The target, a NUDIX family hydrolase from Mollicutes: MKIKQVVGIAFIENNKLLIVQSRNSSKTNSYTFIGGGVEEGETLVEAAKREVSEEIHSGFTIKDEELELVFEKTEQAASDPNLTISMHVFLAHKKINVPLIPNNEILIYHWYSMDEDYNVSNSIRDFLEYAKENNIIANDLKR

The starting binder, a nanobody (VHH): EVQLVESGGGLVQAGGSLRLSCVASGITVSDSYLAWYRQPPGNERDWVATIGKSHISYADSVKGRFTVSRDNAKNTLYLQMNSLEPEDTATYYCWDFVSSIWGQGTLVTVSS

In silico complex, binder last:
């Protein structure tokens, strides 16, 4: 049993989650968190900070104390029954104050509302259910 | 309408304590995901602490010195600040994630 550690960073503004489409996820027209795999020797927080700097404009950085670990889930990878994905989602406490400009790594940035018909990853669906249950985002337009 | 009103700020000597209050209307504090932020003079707004239904989180810089709590009967969020340092000088804001509403802020000045 192999375990792959993955971080996702949730930027939430005006009840919308920032979702992205990378070159790889564009092959299936799917959308994911800003984030990625934890590299050898990194902590979860170090990976989160690195992924933010790589995937948002190079001048945008985020500090340890601006990342709050709020959601974790472990699943078998759909493509490999012997691979377990351990997803760690951090809520970001810093607003994005730079333009979100497509680049070699990220083709699309989108502020996602749950009433939109986008092909988001299972981890985004699971996180958004958690966020609704915990009043991090509005639940079905109730608020 | 959601409305958040902070109070309790003031001038305090280093090593001292203050208790900030955030009185809410239009939301129920016990059910809300609420946070304290602070904005030092000339700087960006920094996260301080979050309180949700079942968990409380603190920024590393305030762990062990600050405590967030709430009084459901008064619909009020509190920030107890102990062992204050000059670096804690800032305007402190409360924040409700769902409504995306800030309070007006309360100024804390810590003198050395």
């Amino acid at each position: 049993m192999k375990i792959k550690q993955v971080v996702g960073i949730a930027f939430i503004e005006n009840n919308k989650l920032l979702i992205v489409q990378s070159r790889n996820s564009s092959k299936t027209n799917s959308y994911t968190f800003i984030g990625g795999g934890v590299e050898e020797g990194e902590t979860l927080v170090e990976a989160a900070k690195r992924e933010v700097s790589e995937e948002i404009h190079s001048g945008f950085t985020i500090k340890d104390e601006e990342l709050e670990l709020v959601f974790e889930k472990t699943e078998q990878a759909a493509s490999d029954p012997n691979l377990t994905i351990s997803m760690h989602v951090f809520l970001a406490h810093k607003k994005i104050n730079v333009p979100l400009i497509p680049n070699n790594e990220i083709l699309i940035y989108h502020w996602y509302s749950m009433d939109e018909d986008y092909n988001v990853s299972n981890s985004i669906r699971d996180f958004l259910e958690y966020a609704k249950e915990n009043n991090i985002i509005a639940n079905d337009l109730k608020r | 309408e959601v409305q958040l009103v902070e109070s309790g700020g003031g001038l305090v000597q280093a090593g001292g304590s203050l208790r900030l209050s955030c009185v809410a209307s239009g939301i129920t504090v016990s059910d809300s995901y609420l946070a304290w932020y602070r904005q030092p003079p000339g700087n960006e707004r920094d996260w301080v602490a979050t309180i949700g239904k079942s968990h409380i989180s603190y920024a590393d810089s305030v762990k062990g010195r600050f405590t967030v709590s709430r009084d459901n009967a008064k619909n009020t969020l509190y920030l107890q600040m102990n062992s204050l340092e000059p670096e804690d000088t800032a305007t402190y804001y409360c924040w409700d994630f769902v409504s995306s509403i800030w309070g007006q802020g309360t100024l804390v000045t810590v003198s050395s």

The site on the target combines a hydrophobic patch (Val70, Leu91, Ile136) with polar surroundings: the acidic Glu65 and Glu68, His93, a loop bearing Asn14 and Asn15, and a stretch of helix and loop from Tyr130 to Ala138. The nanobody meets it with its three CDR loops and part of its framework. Residues are numbered sequentially along each chain, without an antibody numbering scheme. All structures and effects described here are computed from predicted interfaces, not measured. Each candidate is compared with its parent, the best design up to that point.

## Candidate 1: positions 57 and 100

Ser57→Gly + Ser100→Gln is predicted to improve binding. In CDR2, Ser57 packs against target Glu68 and hydrogen-bonds to it, whereas glycine only grazes it. Nearby, binder His55 now rests on target Glu68 and Val70, perhaps using the freed space. In CDR3, Gln100 just reaches target Asn14 and Asn15, where serine has no steady partner. A salt bridge from binder Asp46 to target Lys63 is lost. Neither mutation can be credited alone, and both are carried forward.

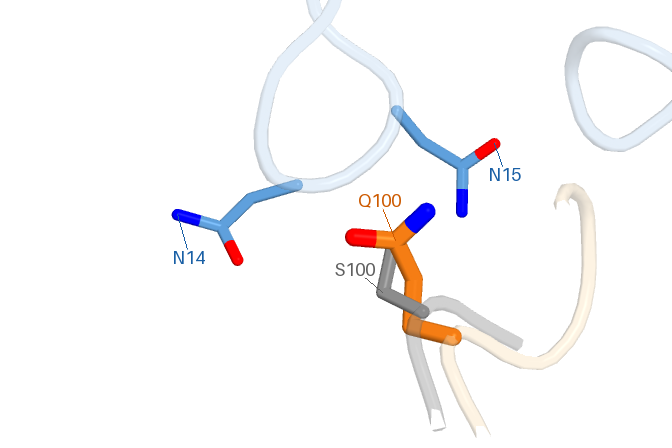
Ser100→Gln beside target Asn14 and Asn15, with the old side chain gray, the new one orange and target residues blue. These views use one predicted model apiece and draw its polar contacts as dashes; only those that persist from model to model count as bonds in the text.

## Candidate 2: position 31

Asp31→Thr leaves predicted binding essentially unchanged. This CDR1 residue hydrogen-bonds to target Asn135 through its backbone, which threonine does too. Binder Ala59 gains packing against target Glu65 without evident benefit, and the parent stays.

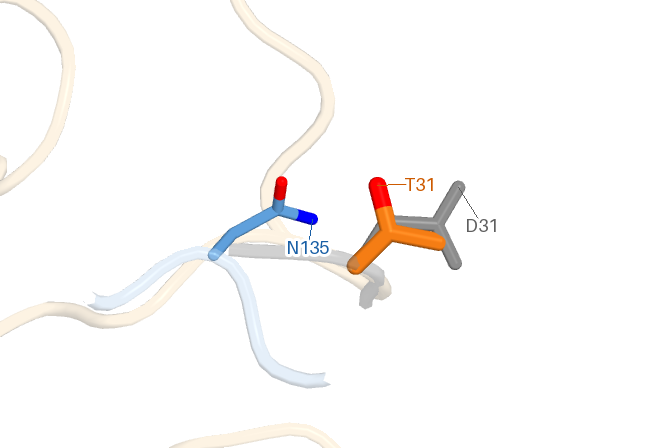
Asp31→Thr beside target Asn135.

## Candidate 3: position 98

With Val98→Ala, predicted affinity is higher. This CDR3 residue keeps its backbone hydrogen bond to target Asn15 and its packing against Asn135 and Ala138, while giving up contact with Ile137. A lost contact does not itself explain a gain; possibly the β-branched valine fits awkwardly against this target loop. The candidate becomes the parent.

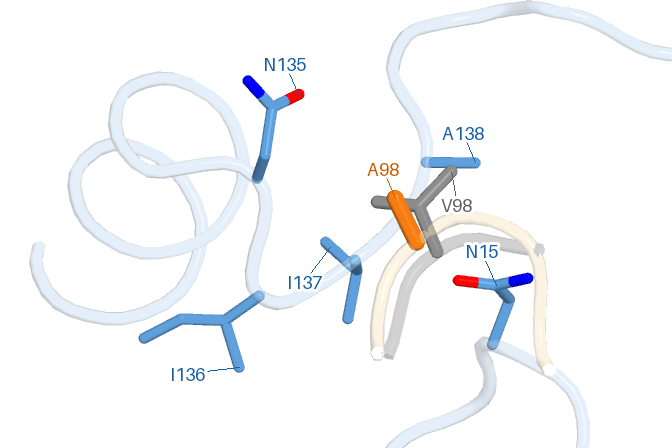
Val98→Ala with target Asn15 and Asn135 through Ala138.

## Candidate 4: position 31

Asp31→Thr, now on the parent carrying Ala98, again makes no appreciable difference to predicted affinity. The backbone hydrogen bond to target Asn135 persists, suggesting that the aspartate's charge contributes little. The mutation is not kept.

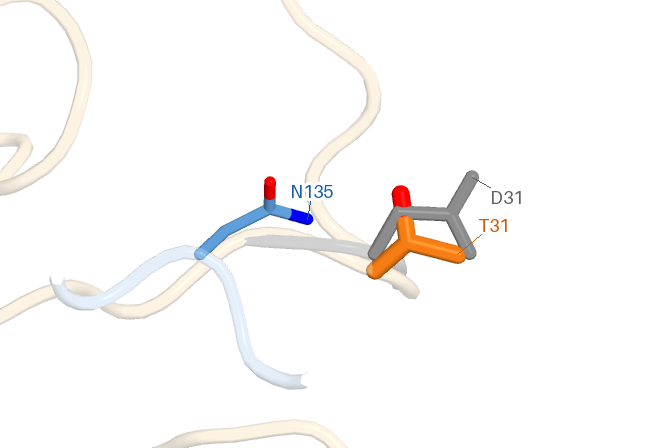
Asp31→Thr and the target's Asn135.

## Candidate 5: positions 31 and 97

Asp31→Glu + Phe97→Gln is expected to give a much weaker binder. In the parent, Asp31 bonds to target Asn135, and Phe97 of CDR3 lies against target Leu91 and Ile136. The candidate cannot be placed reliably, so its contacts are unknown. A polar amide on a hydrophobic patch is a plausible cause, although the two mutations are not separated. Both are dropped.

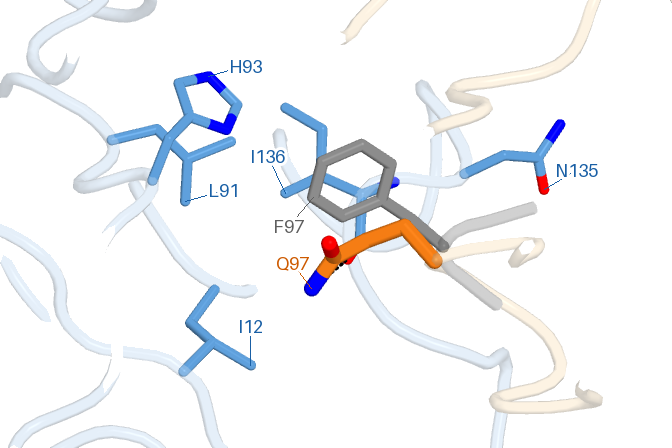
Phe97→Gln with target Ile12, Leu91, His93, Asn135 and Ile136.

## Candidate 6: positions 33 and 97

Tyr33→Leu + Phe97→Arg is predicted to impair binding severely. The parent's Tyr33, in CDR1, hydrogen-bonds to target Glu68 and joins Phe97 in covering target Ile136. The mutations remove both rings and put a charge at a position that faces nonpolar side chains. Either could be costly, but no dependable model of the complex emerges to distinguish them. The parent stands.

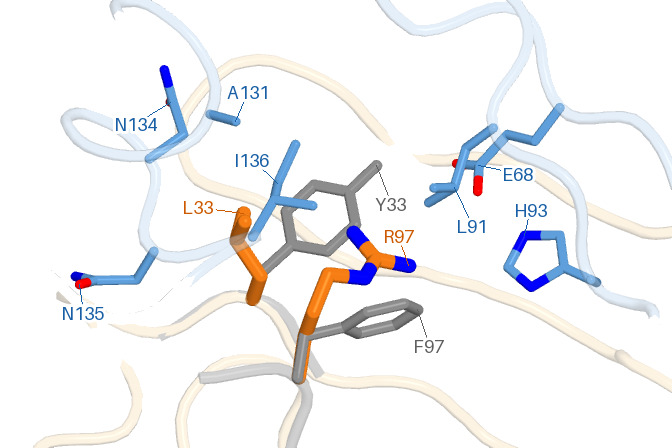
Tyr33→Leu + Phe97→Arg, laid onto the parent's pose, near target Glu68, Leu91, His93 and Ile136.

## Candidate 7: position 97

Phe97→Asn sharply reduces predicted binding. The binding geometry becomes uncertain, and this time position 97 alone is responsible. A short, polar side chain presumably cannot replace the phenyl ring against target Leu91 and Ile136. Phenylalanine stays.

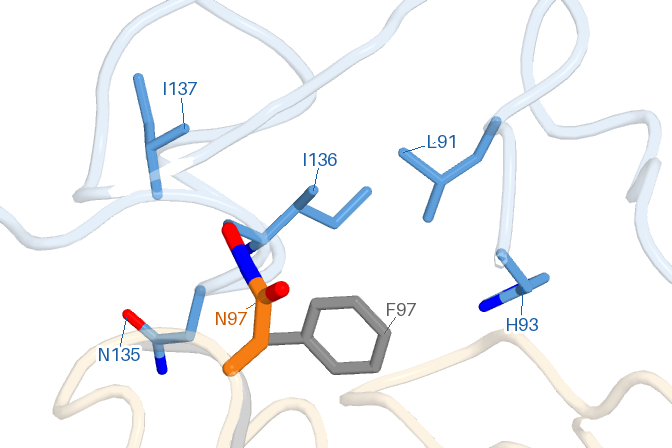
Phe97→Asn with target Leu91, His93 and Asn135 through Ile137.

## Candidate 8: positions 50 and 53

For Thr50→Ile + Lys53→Tyr, predicted affinity is far lower. In the parent's CDR2, Thr50 packs against and hydrogen-bonds to target Glu68, while Lys53 bonds to the backbone of target Glu133. Isoleucine lacks the hydroxyl, and tyrosine replaces a flexible, charged donor with a bulky ring. With no trustworthy pose, the loss cannot be assigned to either, and neither is kept.

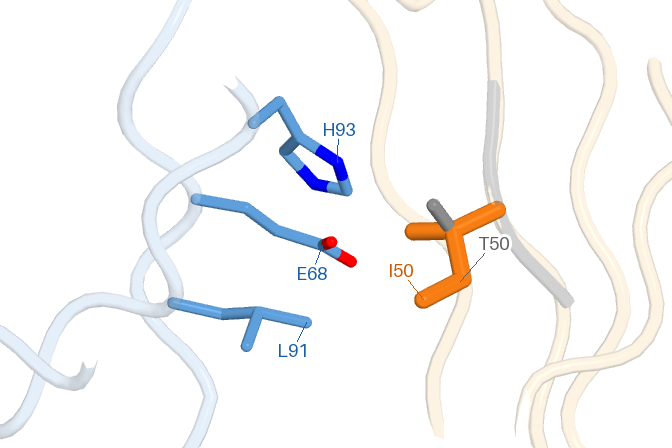
Thr50→Ile, laid onto the parent's pose, with target Glu68, Leu91 and His93.

## Candidate 9: position 57

Gly57→Lys is predicted to impair binding greatly. Lysine packs against target Glu68, which glycine hardly touches, but forms no salt bridge despite the opposite charges. Binder His55 meanwhile loses its packing against target Glu68 and Val70. The long side chain appears to crowd out a more useful neighbor, and glycine is retained.

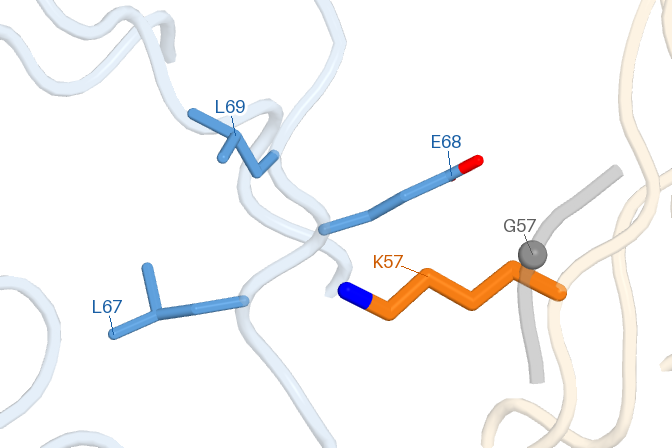
Gly57→Lys beside target Leu67, Glu68 and Leu69.

## Candidate 10: position 32

The Ser32→Trp candidate is expected to be a weaker binder. In CDR1, tryptophan turns a glancing contact with target Asn135 into packing, and binder Asp60 gains a backbone hydrogen bond to target Glu65. These added contacts do not explain the decline. The parent keeps serine.

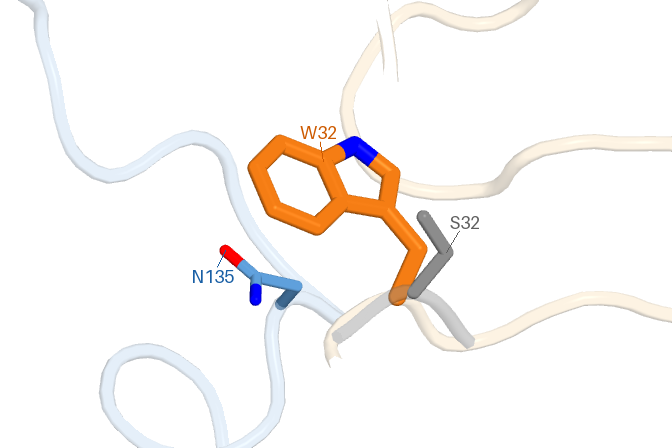
Ser32→Trp beside target Asn135.

## Candidate 11: positions 33 and 57

With Tyr33→Ser + Gly57→Lys, predicted binding is greatly reduced. Serine removes the ring that spans target Glu68 and Ile136, and the complex has no reliable arrangement from which to read new contacts. Since Lys57 is already very unfavorable alone, the result says little about Ser33. Both are discarded.

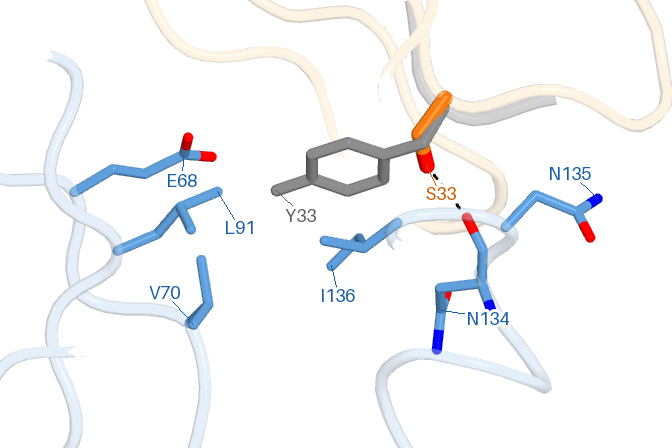
Tyr33→Ser with target Glu68, Val70, Leu91 and Asn134 through Ile136.

## Candidate 12: position 33

Tyr33→Gly makes predicted affinity much lower. The hydrogen bond to target Glu68 and the packing against Ile136 give way to faint contact with Asn134 and Asn135. Binder Lys53 trades its bond to target Glu133 for one to Asn134, and binder Ala98 stops packing against target Asn135. A restored salt bridge from binder Asp46 to target Lys63 does not compensate. The ring seems both to cover hydrophobic surface and to help seat the other loops. The parent is retained.

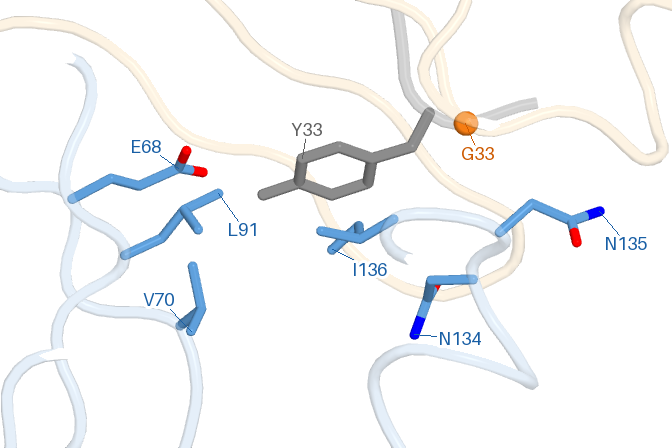
Tyr33→Gly with target Glu68, Val70, Leu91 and Asn134 through Ile136.

## Candidate 13: position 30

After Ser30→Glu, predicted binding is about the same. Neither residue makes steady contact with the target from this CDR1 position. Binder Tyr33 loses its hydrogen bond to target Glu68 at no apparent cost, which suggests that this bond is dispensable. The mutation is not adopted.

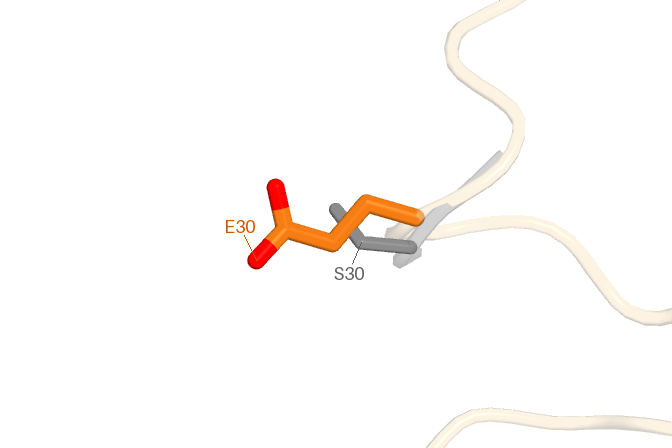
Ser30→Glu, with no target residue close enough to be drawn.

## Candidate 14: position 59

Ala59→Phe is expected to yield a far weaker binder. At the end of CDR2, alanine lightly touches target Glu65, whereas phenylalanine presses against both Asp64 and Glu65. Binder Ser61 loses its hydrogen bond to target Glu65. Framework Glu44 and Asp46 come close to the like charges of target Glu66 and Glu65, respectively, although Asp46 also regains its salt bridge to target Lys63. A bulky nonpolar ring probably suits this acidic edge poorly and shifts the framework. Alanine stays.

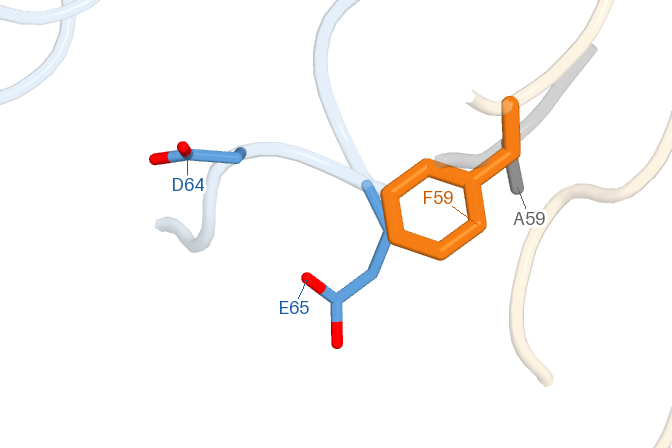
Ala59→Phe beside target Asp64 and Glu65.

## Candidate 15: position 33

Tyr33→Trp is predicted to improve binding. Tryptophan gives up the hydrogen bond to target Glu68, keeps the packing against Ile136, and extends it to Val70, Tyr130 and Asn134. Together with the glycine result, this suggests that the position rewards broad aromatic coverage more than a hydroxyl. The candidate becomes the parent.

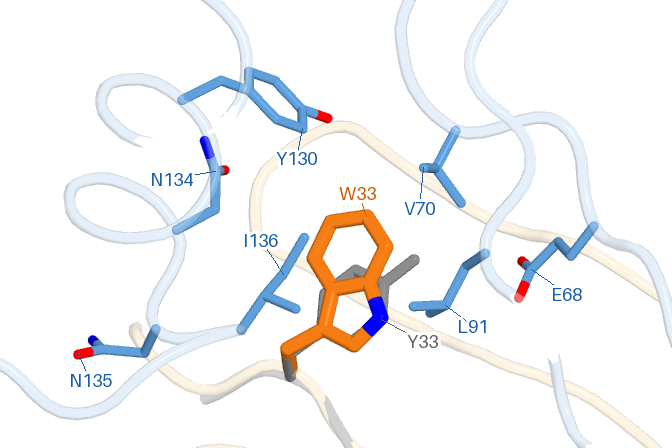
Tyr33→Trp with target Glu68, Val70, Tyr130, Asn134 and Ile136.

## Candidate 16: position 97

With Phe97→Leu, predicted affinity is far lower. Leucine still meets target Ile136 but no longer packs against Leu91. Further along CDR3, Ala98 loses its backbone hydrogen bonds to target Asn15 and Asn135, and Gln100 loses its bond to the backbone of target Asn14. Hydrophobicity alone seems insufficient: the ring's reach and shape may position the whole loop. Phe97 is kept.

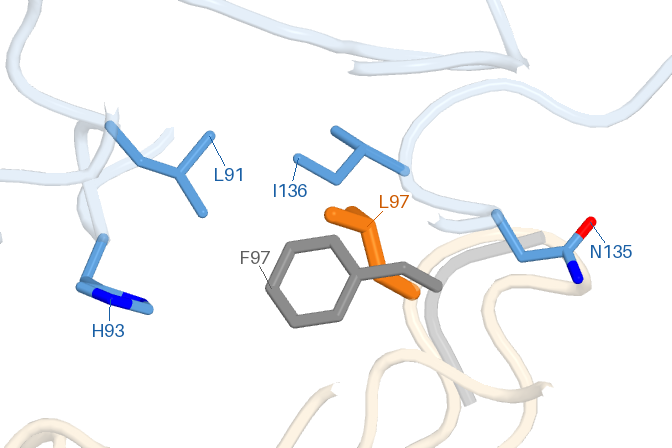
Phe97→Leu with target Leu91, His93, Asn135 and Ile136.

## Candidate 17: positions 59 and 98

Ala59→Ser + Ala98→Pro leaves predicted affinity roughly level. Proline preserves the backbone hydrogen bond to target Asn15 and the packing against Asn135 and Ala138, but loses the backbone bond to Asn135, consistent with its lack of an amide hydrogen. Serine touches target Glu65 more lightly than alanine, and binder Asp60 and Ser61 lose their contacts with that glutamate. The contacts do not show why these losses cost so little. The parent remains.

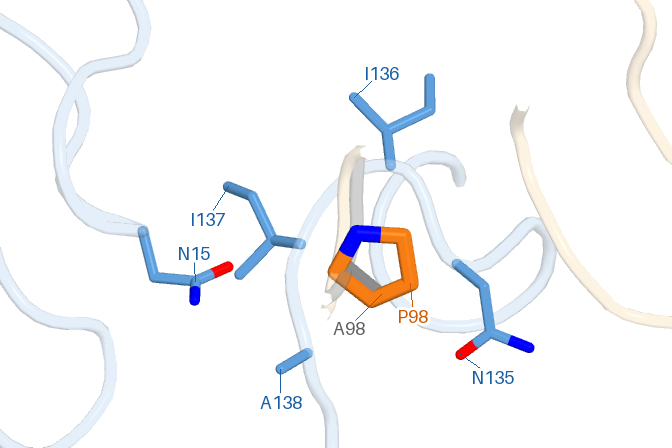
Ala98→Pro with target Asn15 and Asn135 through Ala138.

## Candidate 18: position 55

His55→Tyr reduces predicted binding. Like histidine, tyrosine at this CDR2 position hydrogen-bonds to target Glu68 and packs against Glu68 and Val70, and it adds a bond to the backbone of target Leu69. The contacts leave the decline unexplained, though the larger ring may fit less comfortably. Histidine is retained.

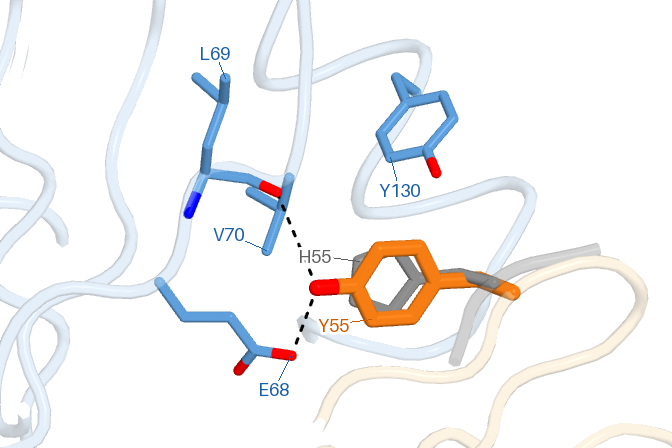
His55→Tyr with target Glu68, Leu69, Val70 and Tyr130.

## The resulting design and the target's preferences

The best design is candidate 15, which carries Tyr33→Trp + Ser57→Gly + Val98→Ala + Ser100→Gln. Its interface is modelled with confidence, and it is expected to be a much stronger binder than the starting nanobody.

Its sequence: EVQLVESGGGLVQAGGSLRLSCVASGITVSDSWLAWYRQPPGNERDWVATIGKSHIGYADSVKGRFTVSRDNAKNTLYLQMNSLEPEDTATYYCWDFASQIWGQGTLVTVSS

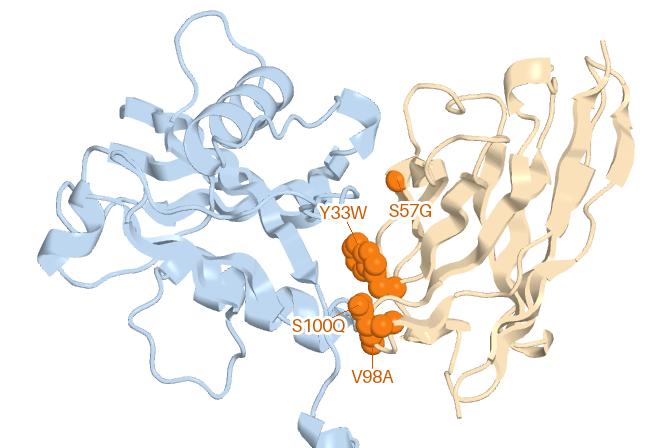
The whole final complex, with the target pale blue, the binder pale orange and the side chains that differ from the start as orange spheres.

Above all, the predictions favor aromatic side chains on the target's hydrophobic patch: tryptophan at binder position 33, covering target Val70, Tyr130, Asn134 and Ile136, and phenylalanine at binder position 97, spanning target Leu91 and Ile136. Every candidate that loses either ring fares much worse, even with leucine at 97.

Around this core, the favored design holds target Glu68 with binder Thr50 and His55, target His93 with framework Tyr37 and Trp47, and the backbone of target Glu133 with binder Lys53. Small residues suit the binder's close approaches: glycine at 57, and alanine at 59 and at 98, where the backbone makes the hydrogen bonds. Binder Gln100 reaches the backbone of target Asn14, though its benefit is not separated from that of Gly57. Glutamate at binder position 30 and threonine at 31 are tolerated without gain.

The predictions disfavor lysine at binder position 57 and larger rings at 32, 55 and 59. Each adds a local contact yet lowers predicted affinity, so extra bulk is best spent where it covers the target's hydrophobic surface and leaves neighboring contacts in place.